Client: What surface does this antibody Fv cover on its target, a bacterial DUF4160 domain-containing protein?

Target: MPVLCRFYGIVIRMYFQQAEHNPSHIHALYDEEMAAINIRTGEIIEGHLPPKALAMVREWIGIHRNDLLNIWKTQEFRALSPLE

Starting design: VH: DVQLQESGPSLVKPSQTLSLTCSVTGDSRKVLLWSWIRKFPGNRLEYMGFVSFLGATNYNPSLKSRISITRDTSKNQYYLDLNSVTTEDTATYYCANGELRYWGQGTLVTVSA VL: DIVLTQSPATLSVTPGNSVSLSCRASQSVSDELHWYQQKSHESPRLLIKYASTLASGIPSRFSGSGSGTDFTLSINSVETEDFGMYFCQQDRSWPPTFGGGTKLEIK

Modelled complex:
Amino acid sequence: MPVLCRFYGIVIRMYFQQAEHNPSHIHALYDEEMAAINIRTGEIIEGHLPPKALAMVREWIGIHRNDLLNIWKTQEFRALSPLE
Amino acid sequence: DVQLQESGPSLVKPSQTLSLTCSVTGDSRKVLLWSWIRKFPGNRLEYMGFVSFLGATNYNPSLKSRISITRDTSKNQYYLDLNSVTTEDTATYYCANGELRYWGQGTLVTVSA
Amino acid sequence: DIVLTQSPATLSVTPGNSVSLSCRASQSVSDELHWYQQKSHESPRLLIKYASTLASGIPSRFSGSGSGTDFTLSINSVETEDFGMYFCQQDRSWPPTFGGGTKLEIK
Repeated sequence: MPVLCRFYGIVIRMYFQQAEHNPSHIHALYDEEMAAINIRTGEIIEGHLPPKALAMVREWIGIHRNDLLNIWKTQEFRALSPLE
Repeated sequence: DVQLQESGPSLVKPSQTLSLTCSVTGDSRKVLLWSWIRKFPGNRLEYMGFVSFLGATNYNPSLKSRISITRDTSKNQYYLDLNSVTTEDTATYYCANGELRYWGQGTLVTVSA
Repeated sequence: DIVLTQSPATLSVTPGNSVSLSCRASQSVSDELHWYQQKSHESPRLLIKYASTLASGIPSRFSGSGSGTDFTLSINSVETEDFGMYFCQQDRSWPPTFGGGTKLEIK
């Protein structure tokens, strides 16, 4: 539910609220499309995004990977800088 | 588009378990979280909880150990179980996606002796 | 839990006039505040997402504004089909919560 970042019409969220044995992931929303994307690999786990939006989200994850993994582990949500 | 439809009994006796099914049709790939919401008499809405595409759950603390949300991905069906119901659980029950964009039509469940 | 207080509880309006509905959060929800319409015997219909973004298929006479704790839904030139209940909803903090609603009725 918390929004971690917005850029270029893309909304990045992390919906998970408890310690997790599932893959670490974020949810990216663009227009009416949504995908769950693996933080470590950048691969889509489920859903779909347009190719350009997906590429931007993957770039953003790469910049923030360590911060995203820490937020996933601690559930201490905070905003991260947008893609530039 | 995505369509959701609730089904289950309309009458449940106190102390029993309320069990509902949400059936999802259409472009189900747009739904990564399946939520249950209820509307009490008097127009009060309560978010009950969700199950994710990975099977993870999170529940409203007000419902704690009484609620279970499960899924059968082979049937595109999602289930609500609410244990030990009382007359205060009388409400219209909705299933929806995680963004609460797509809603079922709702089903009224009355808890009465 | 974040409490959303909607005012007024009931708003009577003559079709063609404009109205504003208020939603106040007990603590900041940033812009993660959404607006729904619910007519009698219907499911909630998403109108506005993220405080100000019009949902797909919603007429442009609807608009939203605000951030943090104070939010407004505006309806320019109310039509007869607009009468019903309006709810705000936040999903910034767990659990998601709804306001008590504003009933929009014909004057």

Consultant: It covers several strands and neighboring loops, where hydrophobic side chains and histidines lie beside charged residues. The structures and outcomes discussed here are computed predictions, plausible but not verified by measurement. Binder residues carry H: or L: for the heavy or light chain, target residues have no prefix, and numbering is sequential along each chain.

Client: What happens with H:S52N, H:A56G and H:R101S?

Consultant: Predicted binding is essentially unchanged. In CDR-H2, asparagine adds a hydrogen bond to N22 that serine lacks, while glycine, like alanine, only brushes N22. In CDR-H3, H:S101 gives up a marginal contact with E32. The starting design remains the parent, the best so far, on which each candidate is built.

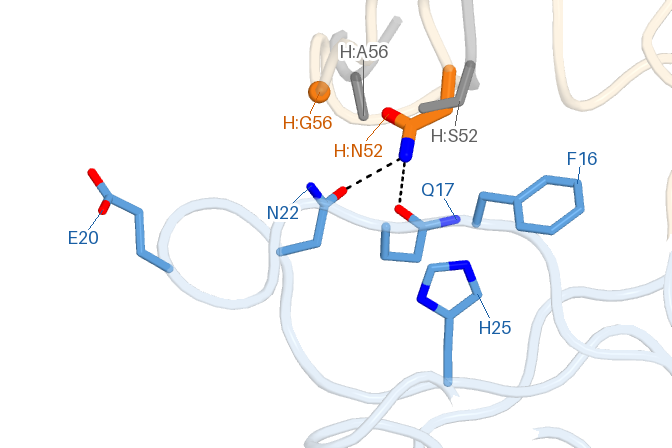
H:S52N and H:A56G near N22 and H25, with old side chains gray, new ones orange and target residues blue. The close-ups each come from a single predicted structure, whose polar contacts are dashed; the text counts only contacts that most of the models share.

Client: And H:E99G with L:D31N and L:S56T?

Consultant: Predicted binding is reduced. H:E99 in CDR-H3 forms a salt bridge with R13 and rests against M34, and glycine does neither. L:N31 loses the salt bridge to R6. A new hydrogen bond from L:T56 to target E32 apparently cannot offset removing both charges.

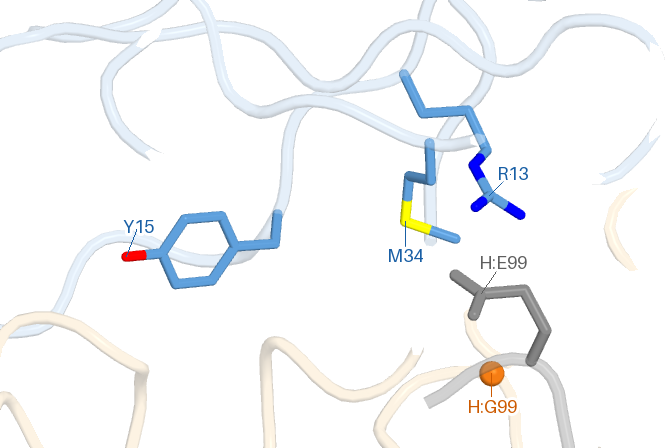
H:E99G beside R13, Y15 and M34.

Client: How about H:L54M and L:D31G?

Consultant: This candidate is about level by the score, so the parent stays. Methionine extends leucine's N22 contact to P23, while glycine drops the R6 salt bridge. Either that bridge matters little or gains elsewhere balance it.

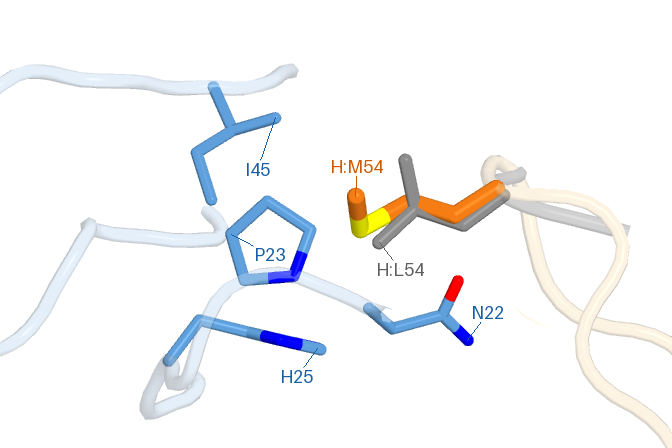
H:L54M near N22 and P23.

Client: What do H:L32A and L:D91Y do?

Consultant: They reduce predicted binding. H:L32 in CDR-H1 lies across H27, M34, A35, A36 and E46, a patch alanine hardly reaches. L:Y91 gains packing against M1 and F16, so the uncovered patch is the likelier cause.

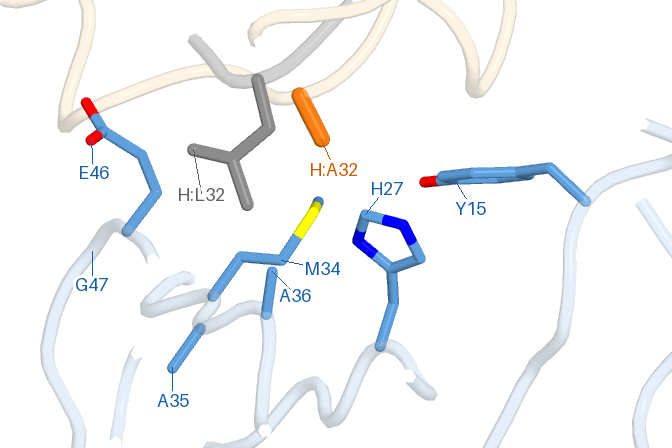
H:L32A facing H27, M34, A36 and E46.

Client: Suppose H:L32A comes with H:L54I and H:E99I?

Consultant: That is far inferior by the score. No reliable placement on the target emerges, so contacts cannot explain it. The parent's H:L32 packing and R13 salt bridge are plausible losses.

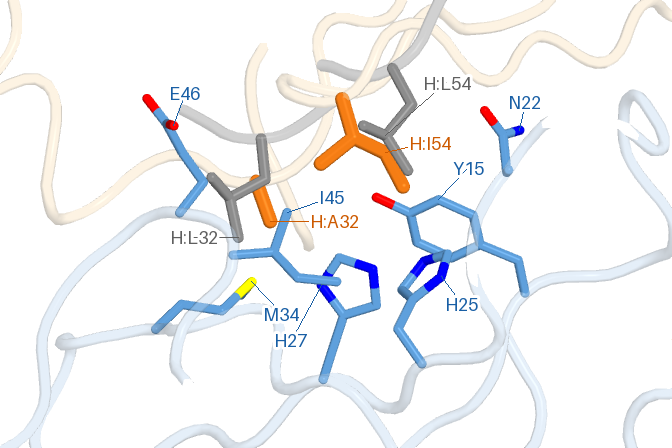
H:L32A and H:L54I with N22, H27 and M34.

Client: What about H:L32Y, H:L33H and L:R92W?

Consultant: Predicted binding is improved, and this becomes the parent. Tyrosine keeps most of leucine's packing and adds hydrogen bonds to the backbone of M34 and E46. H:H33 reaches H27 as well as Y15. In CDR-L3, where arginine only skims P2 and V3, tryptophan's broad ring settles against P2, F77 and R78. Together these gains seem to outweigh the loss of H:E99's packing and the R6 salt bridge.

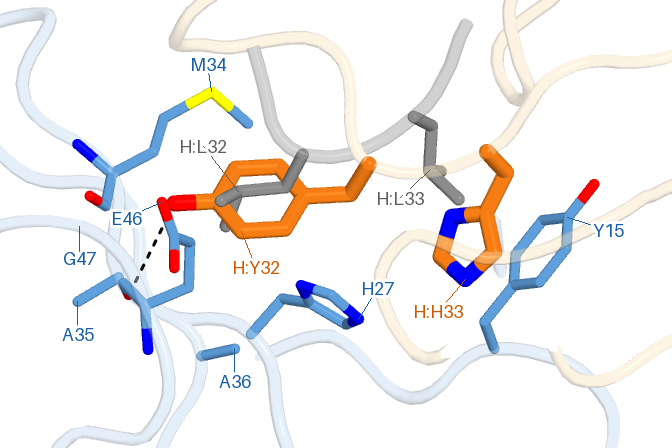
H:L32Y and H:L33H with Y15, H27, M34 and E46.

Client: Then H:S52N, H:L100Y and L:W94S?

Consultant: The candidate is superior by the score, and all three mutations carry forward. H:N52 trades a faint contact with Q18 for faint ones with N22 and H25. H:Y100 just reaches Y15, where leucine has no stable contact, and L:S94 meets F16 as tryptophan does. L:E32 gains a hydrogen bond to M1's backbone, but other contacts vanish, so the cause is unclear.

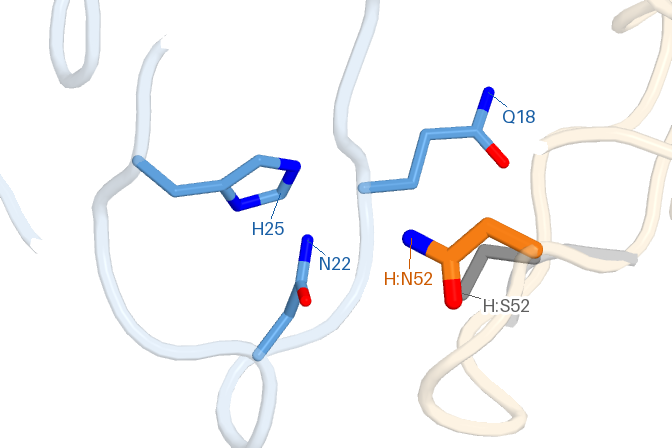
H:S52N near Q18, N22 and H25.

Client: What if H:Y32L and H:H33L restore the leucines?

Consultant: Predicted binding is reduced. H:L32 still touches H27, M34 and E46, but its side chain cannot hydrogen-bond to their backbone, and H:L33 loses H27. Since L:W92 stays, this supports the tyrosine and histidine as a pair, without separating them.

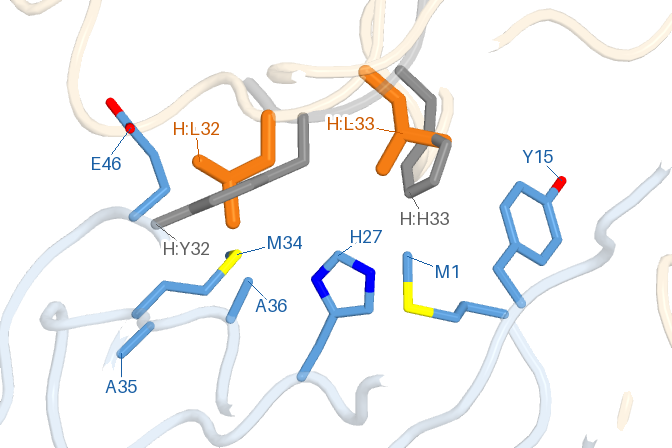
H:Y32L and H:H33L with Y15, H27, M34 and E46.

Client: And H:Y32L with L:W92M?

Consultant: It is inferior to the parent by the score. Leucine keeps only M34 from tyrosine's patch, and methionine keeps F77 but loses P2 and R78. Both sites seem better covered by aromatic rings.

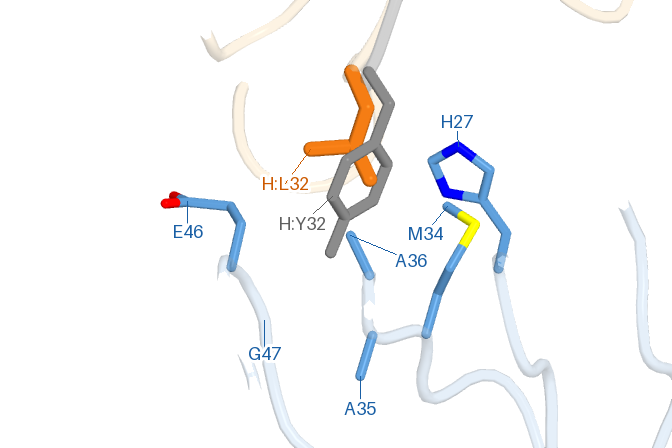
H:Y32L opposite H27, M34 and E46.

Client: How do H:H33F, H:F50M and L:Y50G fare?

Consultant: Predicted binding is greatly reduced. H:F33 keeps Y15 but exchanges H27 for M1, and H:M50 loses F16. Glycine in CDR-L2 removes tyrosine's V3 packing and its hydrogen bond to M1's backbone. H:Y32 also loses its bond to E46, so the damage may be spread across the interface.

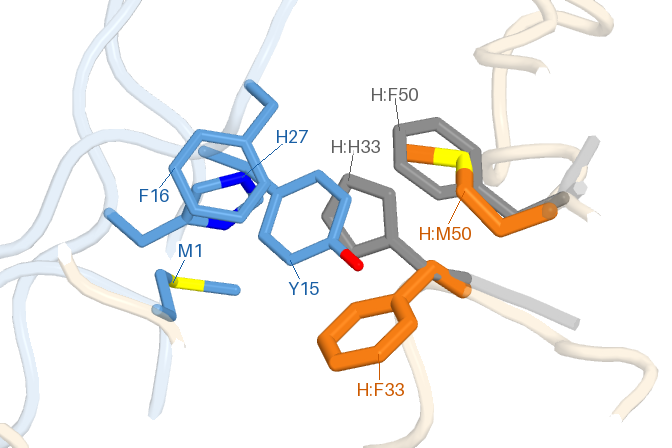
H:H33F and H:F50M among M1, Y15, F16 and H27.

Client: What follows from H:L54F and H:A56Y?

Consultant: A large reduction in predicted binding. These CDR-H2 residues sit against P23 and N22 in the parent. Now the pose shifts, with H:F54 on the patch around M34 and E46 and H:Y56 on H25 and H27. H:Y32 loses H27 and its hydrogen bond to M34, suggesting that the added rings displace it.

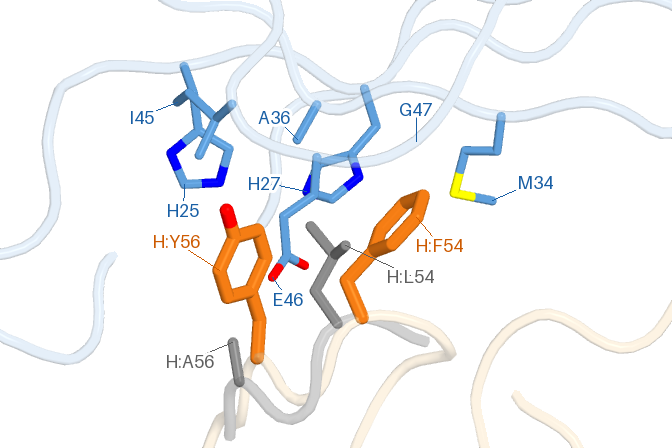
H:L54F and H:A56Y near H25, H27, M34 and E46, with the old binder laid onto the new pose.

Client: What about H:A56G and L:E32D?

Consultant: Predicted binding is improved, making this the parent. Both residues actually touch less: glycine withdraws from N22, and the shorter aspartate in CDR-L1 gives up P2 packing and hydrogen bonds to the backbone of M1 and V3. Meanwhile H:L54 regains N22, L:D31 regains its R6 salt bridge, and L:D91 hydrogen-bonds to Y15. Smaller side chains may let their neighbors settle.

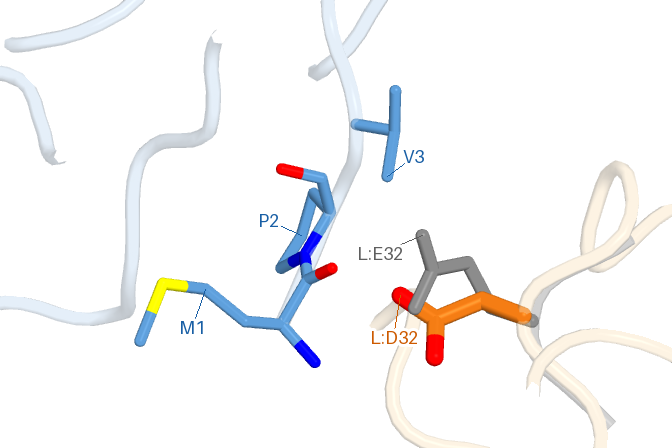
L:E32D beside M1, P2 and V3.

Client: And H:Y32F, H:H33M and H:E99Q?

Consultant: By the score, that candidate is far inferior. Phenylalanine covers tyrosine's patch but, lacking the hydroxyl, loses both backbone hydrogen bonds. Methionine leaves Y15 and H27 for M1, and neutral glutamine cannot keep the R13 salt bridge. Similar bulk seems insufficient without the polar groups, though each mutation's share is unknown.

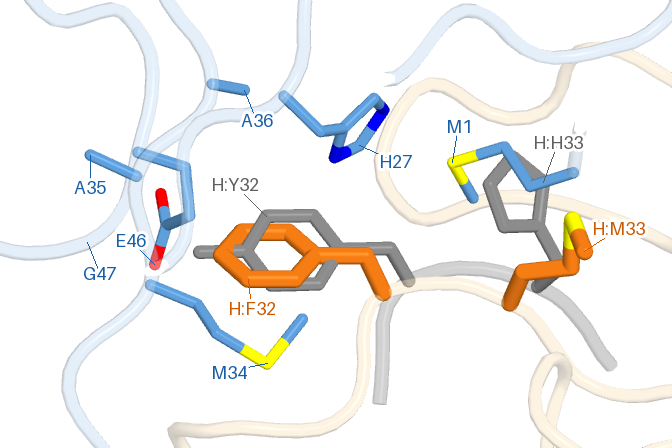
H:Y32F and H:H33M with M1, H27, M34 and E46.

Client: How does H:Y32L do alongside L:W92R and L:S94A?

Consultant: Predicted binding is sharply reduced. Leucine again forfeits tyrosine's hydrogen bonds. Arginine holds F77 and bonds to its backbone but loses P2 and R78. L:A94 retains F16, which makes the other two mutations the likelier causes.

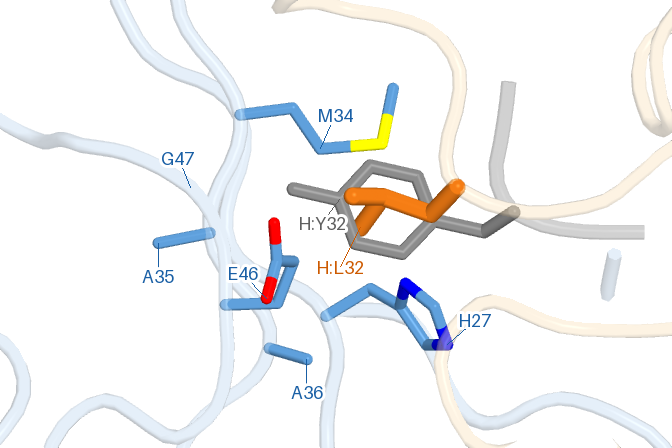
H:Y32L against H27, M34, A36 and E46.

Client: What happens with H:N58S and H:E99D?

Consultant: The result is far inferior by the score. Serine in CDR-H2 loses asparagine's packing against Q18. Aspartate keeps the negative charge but loses the R13 salt bridge, probably because it is too short. H:Y32's bond to E46 and H:H33's contact with H27 also disappear.

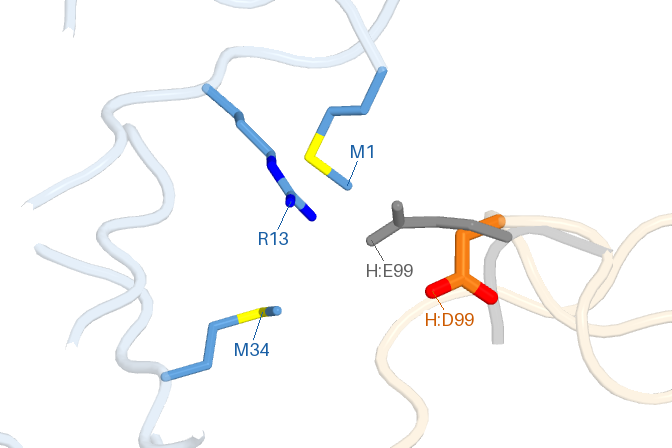
H:E99D near M1, R13 and M34.

Client: Which design is best overall?

Consultant: The parent carrying H:L32Y, H:L33H, H:S52N, H:A56G, H:L100Y, L:E32D, L:R92W and L:W94S. It is far superior to the start by the score, and its interface is confidently predicted.

Final design: VH: DVQLQESGPSLVKPSQTLSLTCSVTGDSRKVYHWSWIRKFPGNRLEYMGFVNFLGGTNYNPSLKSRISITRDTSKNQYYLDLNSVTTEDTATYYCANGEYRYWGQGTLVTVSA VL: DIVLTQSPATLSVTPGNSVSLSCRASQSVSDDLHWYQQKSHESPRLLIKYASTLASGIPSRFSGSGSGTDFTLSINSVETEDFGMYFCQQDWSSPPTFGGGTKLEIK

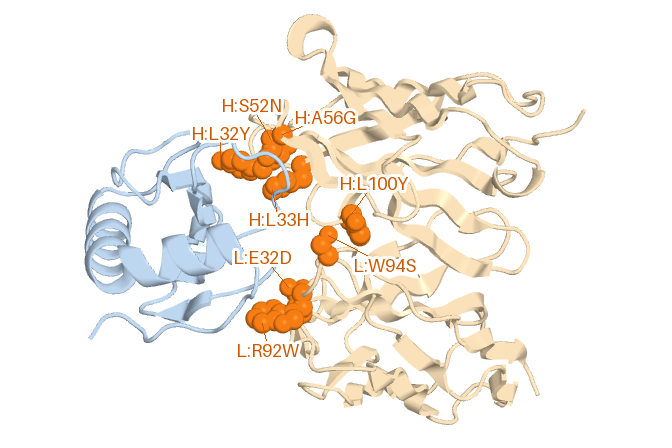
The whole final complex, with the target pale blue, the binder pale orange and side chains that differ from the start as orange spheres.

Client: So what does this target want from a binder?

Consultant: The mutations come in groups, so single-position preferences are inferences. The predictions favor tyrosine at H:32, with a ring to cover H27, M34, A36 and E46 and a hydroxyl to reach the target's backbone. Beside it, they favor histidine at H:33, spanning Y15 and H27. Glutamate at H:99 has both the charge and the length for R13, and tryptophan at L:92 has the breadth for P2, F77 and R78.

Around these, the favored design keeps aromatic support: H:F50 on Y15 and F16, H:F53 across H25, H27, A36, I45 and E46, and L:Y50 at the target's N-terminus. It pairs glycine at H:56 with aspartate at L:32, while the R6 salt bridge appears more negotiable.

The predictions argue against shrinking H:32 or removing its hydroxyl, shortening or neutralizing H:E99, and placing large rings at H:54 and H:56 together. They favor new contacts that leave the central packing and hydrogen bonds in place.